Engineer: The target is a Rho-GAP domain-containing protein from Betaproteobacteria, possibly just one domain of it.

Target sequence: MSTAGLFSRTGVRYEVALDVLGAIIAHHSEQIAIERDKPQPDENAIKVAELAKSSLRDLREALEPDDEDGIESVIQRFGQQARDLYASN

Starting 64-residue minibinder: MSKKEIKEIILYILFIIRFILFIIFGVKNPEDYDENPYPVSEYFKIVIKISSKMLKLLEEIEKE

Folding the sequences together gives this model.
Amino acid sequence: MSTAGLFSRTGVRYEVALDVLGAIIAHHSEQIAIERDKPQPDENAIKVAELAKSSLRDLREALEPDDEDGIESVIQRFGQQARDLYASN
Amino acid sequence: MSKKEIKEIILYILFIIRFILFIIFGVKNPEDYDENPYPVSEYFKIVIKISSKMLKLLEEIEKE
């Protein structure tokens, strides 16, 4: 049985990269919501998280399935961060 | 059936599961749920685990 005709190995890595970025973006959205519910929200922390979220969203949106170097860079740069966010929570 | 073939089947199953989860949630961009971030964050906790396993299996298959 072969899966080669249904998806490529580069396609799997592309989807993993999108998930890694999506997970970090979603974490920032959650942290912003938590901060806004505090009696004295830290407005600078919210602004920093929003900027980080926007930057990651732009990177995720720009990533193309045939950009092998870009896909690998995302996985190596952000993959451990995404895993650590859920292991420490 | 070889160990490589078993890993390829598992990878295919995980990709299908991820695709089904994406259909259930993924008609909406996760970044657009700023007002309701908790359900989106919980979704990605599941998806990142599946994606990490898919990557590990793919690397094992490529070594063979």

How does it sit?

Analyst: All structures and binding outcomes here are computed, not measured. The binder's third helix lies along the target's helices, with Phe44, Ile48, Leu55 and Leu58 against a largely nonpolar strip running from target Val12 to Ala26. The first helix covers target Phe7 and pairs Arg18 with target Glu15 and Asp19. The second offers acids to target Lys53 and Arg60.

Engineer: What do S51D and S52D do in the third helix?

Analyst: They are predicted to improve binding and are carried forward. Ser52 only grazed target Arg83, whereas Asp52 forms a salt bridge with it. That may outweigh the cost at position 51, where a hydrogen bond to target Asp19 gives way to neighbouring negative charges.

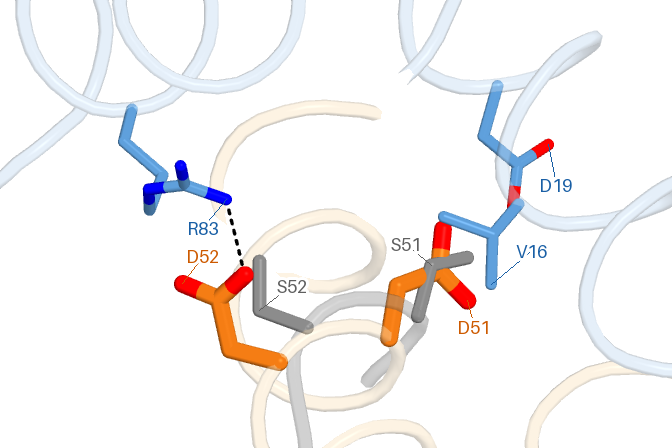
S51D and S52D by target Val16, Asp19 and Arg83, with old side chains gray, new ones orange and target residues blue. Throughout, dashed lines are the polar contacts of just the one model drawn; the text counts only contacts that most of the models share.

Engineer: And M54Q with L55R?

Analyst: That design is inferior by the score to the best design so far. Met54 and Leu55 rested on target Val12 and Val16. Gln54 hardly reaches Val12, and Arg55 sits near target Arg83, probably trading nonpolar packing for repulsion.

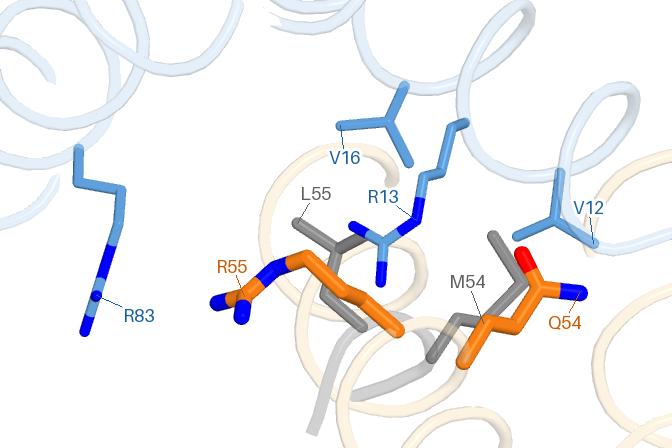
M54Q and L55R by target Val12, Val16 and Arg83.

Engineer: What about Y12F, V47I and D51R?

Analyst: They are predicted to impair binding severely. The old residues touched target Phe7, Val16 and Asp19, but the new design has no reliable placement, so contacts cannot identify the cause.

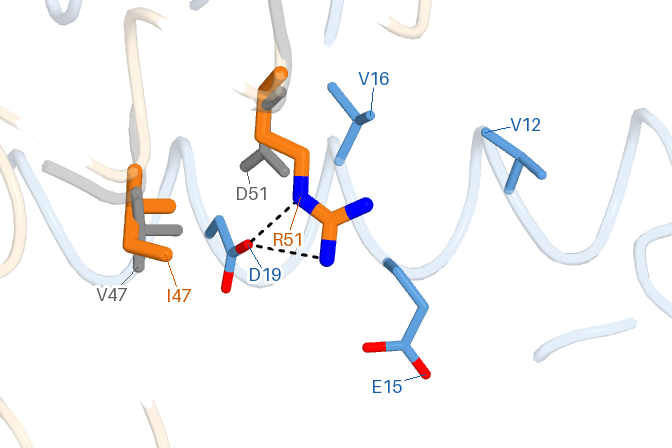
D51R and V47I by target Val16 and Asp19.

Engineer: How do D34H, I48V, M54I and L55F fare?

Analyst: The set is predicted to be strongly deleterious. It replaces a salt bridge to target Lys53 and reshapes three nonpolar packing residues at once. The resulting pose is too uncertain to interpret.

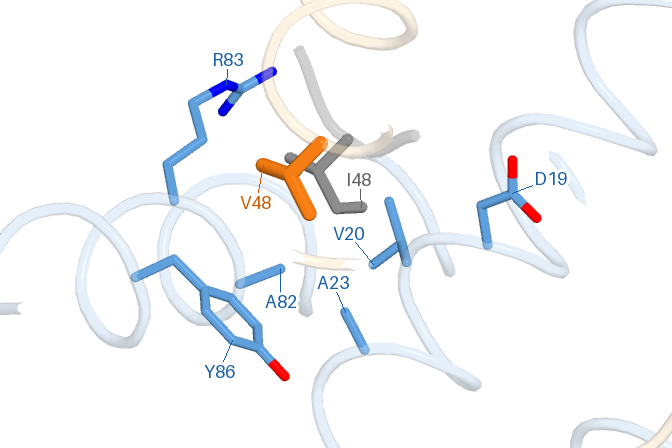
I48V by target Ala23 and Arg83.

Engineer: Suppose we take E8H, I48Y and D52L.

Analyst: Binding is predicted to be impaired. Tyr48 leans on target Arg83 and Tyr86 but gives up isoleucine's contact with Ala23, while Leu52 loses the bridge to Arg83. Either loss could matter. His8 has no lasting partner.

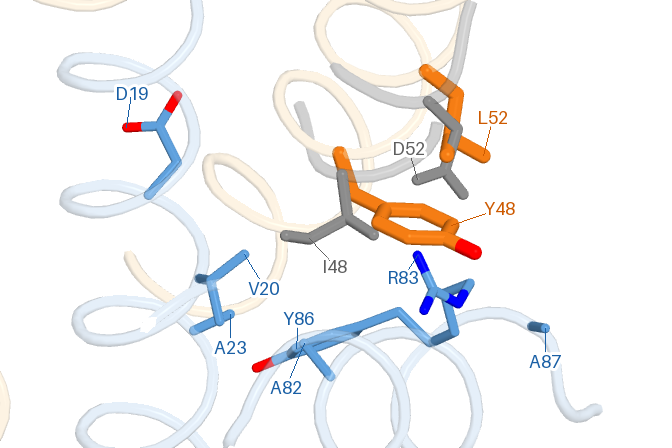
I48Y and D52L by target Ala23, Arg83 and Tyr86.

Engineer: What of Y12F, F15R, D34E and E62D?

Analyst: Superior by the score, this becomes the best design so far. In the first helix, Phe12 stays on target Phe7, while Arg15 leaves it to lie against Val12 and bridge to Glu15. Asp62 turns packing on target Arg9 into a salt bridge. The new charge pairs plausibly help, although Glu34 loses aspartate's links to target Ser29 and Lys53.

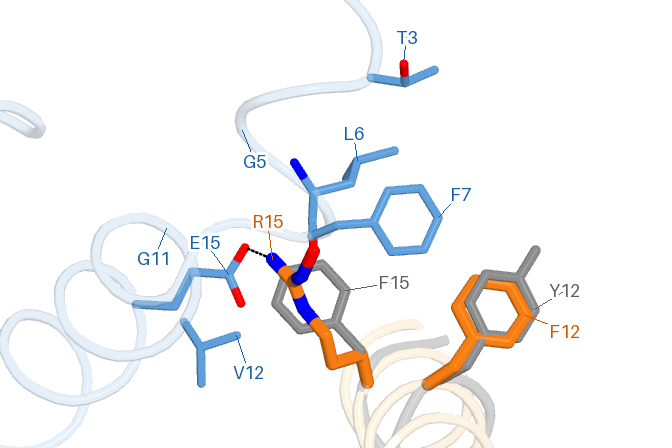
F15R and Y12F by target Phe7, Val12 and Glu15.

Engineer: And R18F with S41A?

Analyst: The pair is predicted to be highly deleterious. Phe18 cannot replace arginine's bridges to target Glu15 and Asp19, and Ala41 lacks the hydroxyl that bonded to target Glu30. Those acids are probably left short of partners.

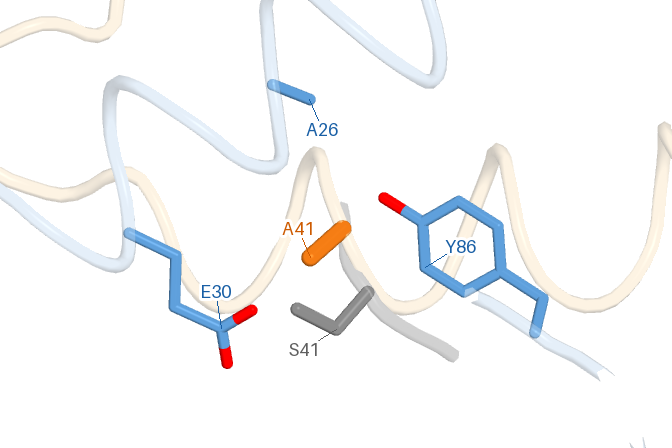
S41A by target Ala26, Glu30 and Tyr86.

Engineer: What does I50L do alone?

Analyst: It is inferior by the score. Neither side chain at this third-helix position steadily touches the target, so contacts don't explain it.

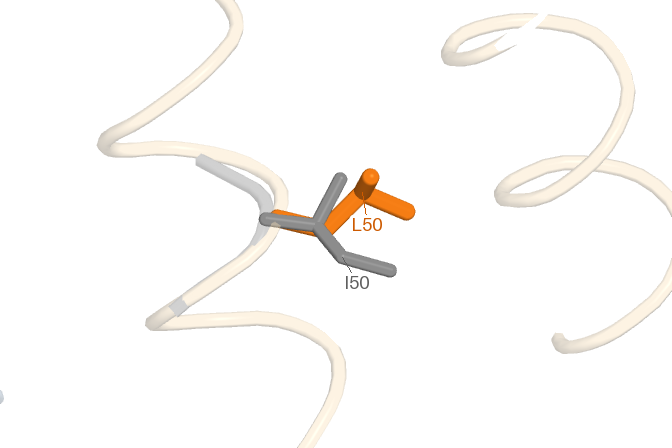
I50L, with no target residue close enough to show.

Engineer: And F22S alone?

Analyst: This edit is predicted to be beneficial and is kept. The position, in the first helix, makes no stable target contact either way. Elsewhere, binder Arg18 gains packing on target Glu15, and binder Tyr33 a backbone hydrogen bond to target Ser29, suggesting an indirect effect.

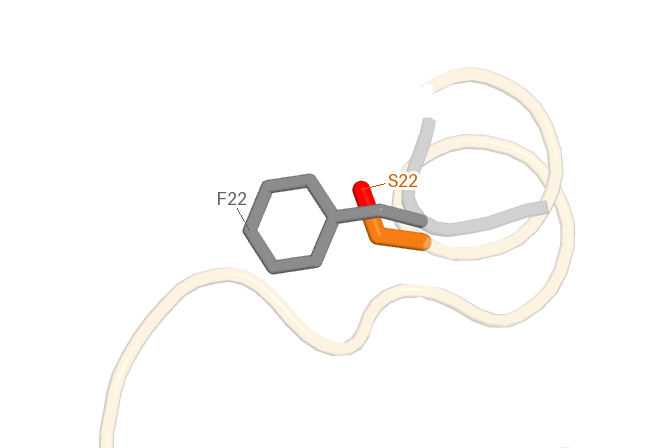
F22S, with no target residue nearby.

Engineer: How about E31D with K56E?

Analyst: They are predicted to impair binding. Neither position holds a target contact before or after, and although binder Arg15 gains a hydrogen bond to target Leu6's backbone, the decline is unexplained.

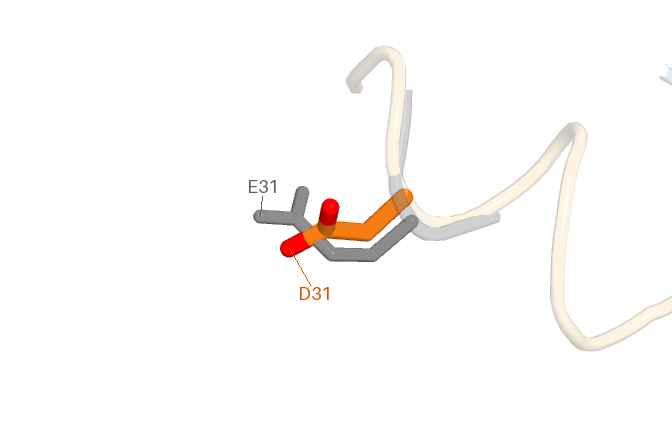
E31D, with no target residue in range.

Engineer: What happens with E5D and E34Y?

Analyst: The design is inferior by the score. In the best design so far, Glu34 in the second helix lies against target Lys53 and bridges to Arg57. Uncharged Tyr34 engages neither, a likely cost even though binder Glu31 picks up Arg57. Position 5 stays off the interface.

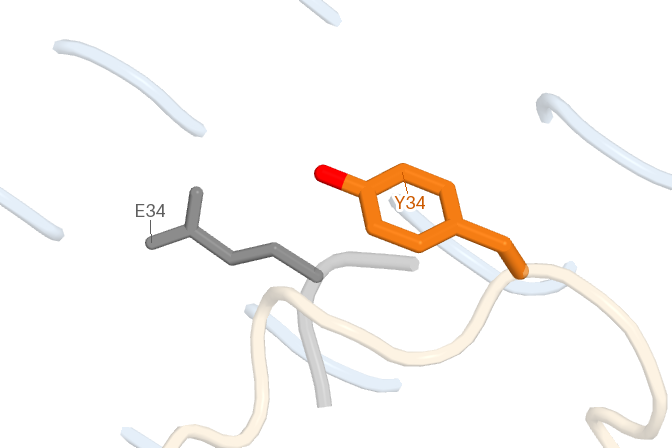
E34Y, with the old binder overlaid on the new pose and no target residue nearby.

Engineer: Consider Y33F, E34N, L55P and I61V.

Analyst: Together they are predicted to impair binding greatly, and no dependable pose emerges. They remove a hydroxyl suited to bonding with target Arg60 and the charge facing Arg57, and trim the residue on Arg9. Proline may also disrupt the third helix where Leu55 met target Val16.

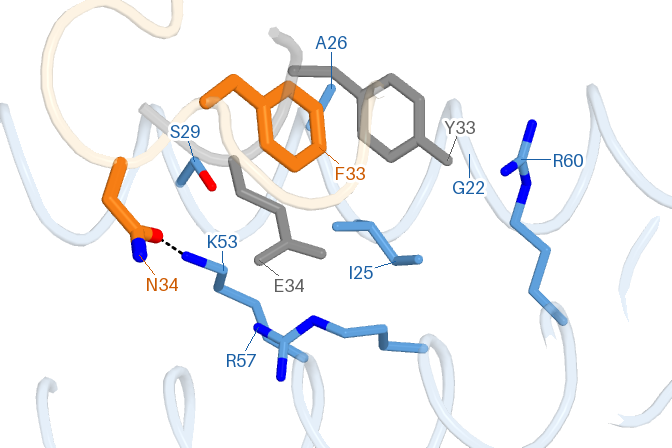
Y33F and E34N by target Ser29, Arg57 and Arg60.

Engineer: What about R18Y and Y33W?

Analyst: By the score, this is far inferior. Tyr18 hydrogen-bonds to target Asp19 but forfeits both of arginine's salt bridges. Trp33 keeps target Gly22 while losing Ile25, Ser29 and Arg60. Aromatic bulk seems a poor substitute for those specific pairings.

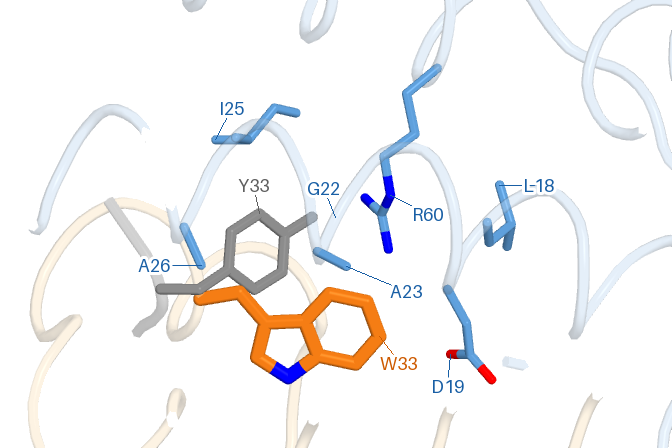
Y33W by target Gly22, Ile25 and Arg60.

Engineer: And E34D, F44K, V47M and L58V?

Analyst: A strongly deleterious effect is predicted. Asp34 bridges to target Lys53 and Arg57, so thinner packing is the likelier problem. Lys44 loses the ring's contacts with target Asp19, Gly22 and Ala26, Met47 only brushes Asp19, and Val58 falls short of Arg13.

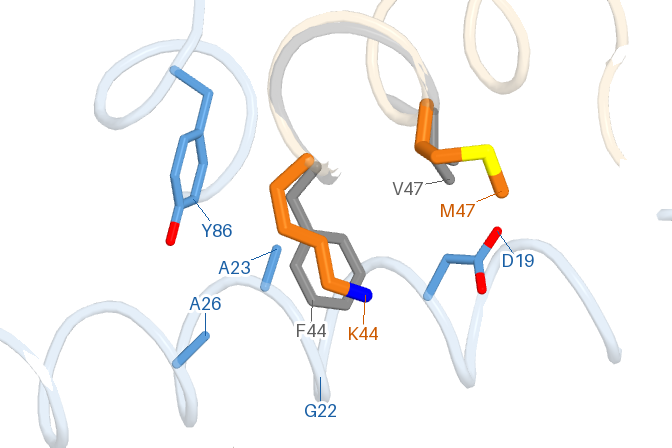
F44K and V47M by target Asp19, Gly22 and Ala26.

Engineer: What do V27I, E31D and E42K give?

Analyst: They are predicted to improve binding, making this the best design so far. None of these positions, in a loop and the second and third helices, consistently contacts the target. The benefit may be indirect: binder Pro30 now meets target Arg60 and binder Glu34 bridges to Lys53, though some packing elsewhere is lost.

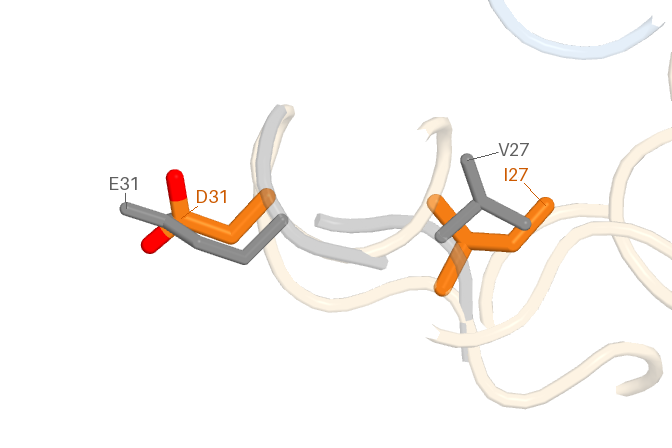
V27I and E31D, with no target residue nearby.

Engineer: How do E34S, K45W and I48D compare?

Analyst: They are much inferior by the score. Ser34 drops the bridges to target Lys53 and Arg57, Trp45 finds no partner, and Asp48 gains a bridge to Arg83 but leaves Ala23. The binder shifts, and its Tyr33 loses its hydrogen bonds, so the damage appears to spread.

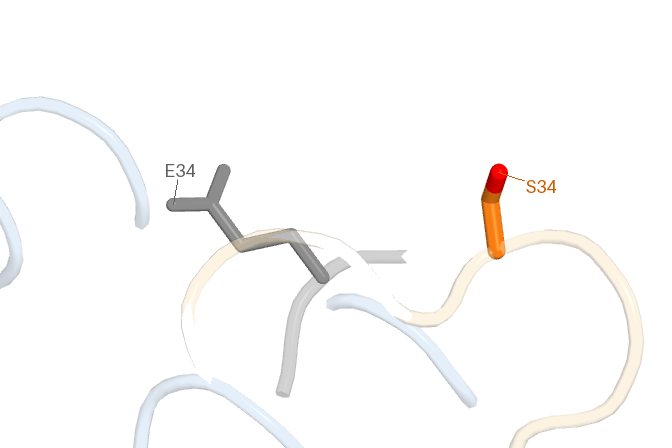
E34S, with the old binder overlaid on the new pose and no target residue in range.

Engineer: What about R15Y with D51V?

Analyst: Binding is predicted to be badly impaired. Tyr15 rests on target Phe7 and Glu15, without arginine's salt bridge to Glu15 or hydrogen bond to Ser8's backbone. Val51 keeps its packing and removes the like charge beside target Asp19, which points to position 15, though it isn't isolated.

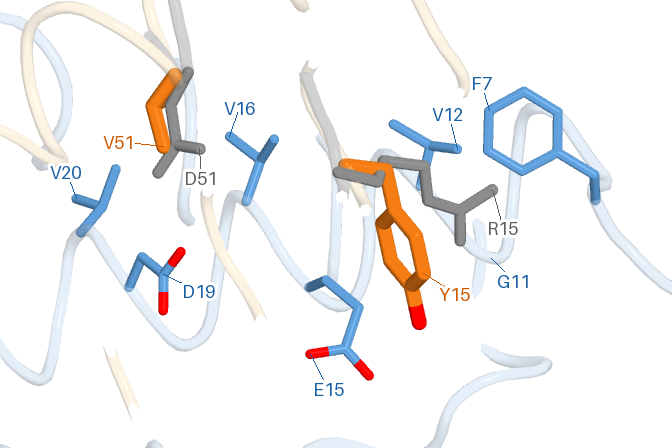
R15Y and D51V by target Phe7, Glu15 and Asp19.

Engineer: And F44A with I61L?

Analyst: These are predicted to be markedly deleterious. Ala44 still touches target Ala23 and Tyr86 but cannot span Asp19, Gly22 and Ala26. Leu61 stays on target Arg9 and adds a backbone hydrogen bond, so the missing ring is the more plausible cause.

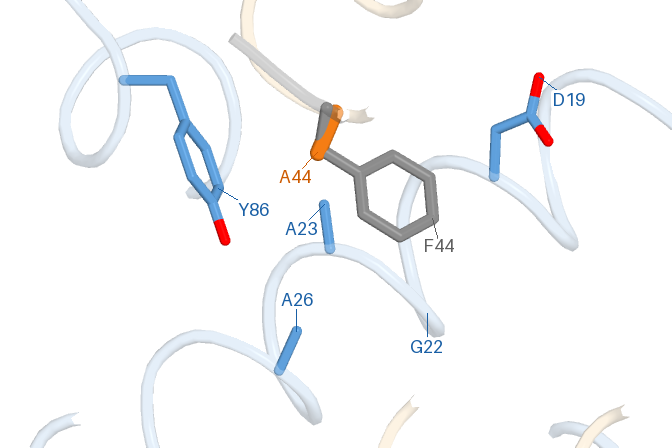
F44A by target Gly22, Ala23, Ala26 and Tyr86.

Engineer: Which design is best overall?

Analyst: The one carrying Y12F, F15R, F22S, V27I, E31D, D34E, E42K, S51D, S52D and E62D. It is far superior to the start by the score, with a confidently predicted interface.

Final sequence: MSKKEIKEIILFILRIIRFILSIIFGIKNPDDYEENPYPVSKYFKIVIKIDDKMLKLLEEIDKE

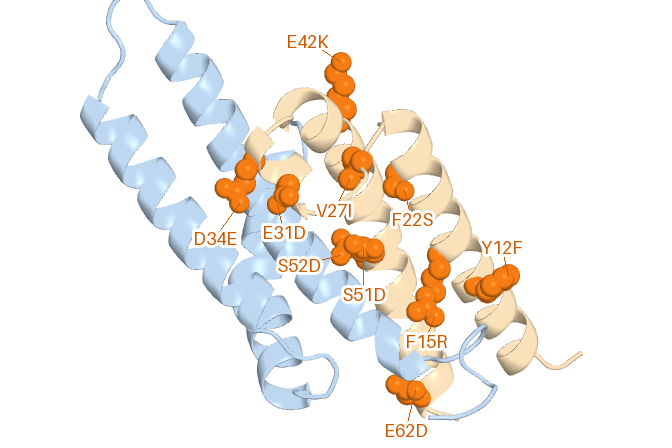
The final complex, with the target pale blue, the binder pale orange and changed side chains as orange spheres.

Engineer: What does this target want from a binder?

Analyst: The predictions favor nonpolar packing ringed by complementary charges, though most evidence comes from combined edits. Binder Phe44 covers the flat patch at target Gly22, Ala23 and Ala26, while Ile48, Met54, Leu55 and Leu58 follow the strip toward Val12.

Around that core, they favor arginines at binder positions 15 and 18 for target Glu15 and Asp19, and acids at 34 for Lys53 and Arg57, at 52 for Arg83, and at 62 for Arg9 and Arg13. Binder Tyr33 and Ser41 supply hydrogen bonds to target Arg60 and Glu30.

They disfavor shrinking or charging the nonpolar core, replacing those arginines with aromatics, and putting a positive charge near target Arg83.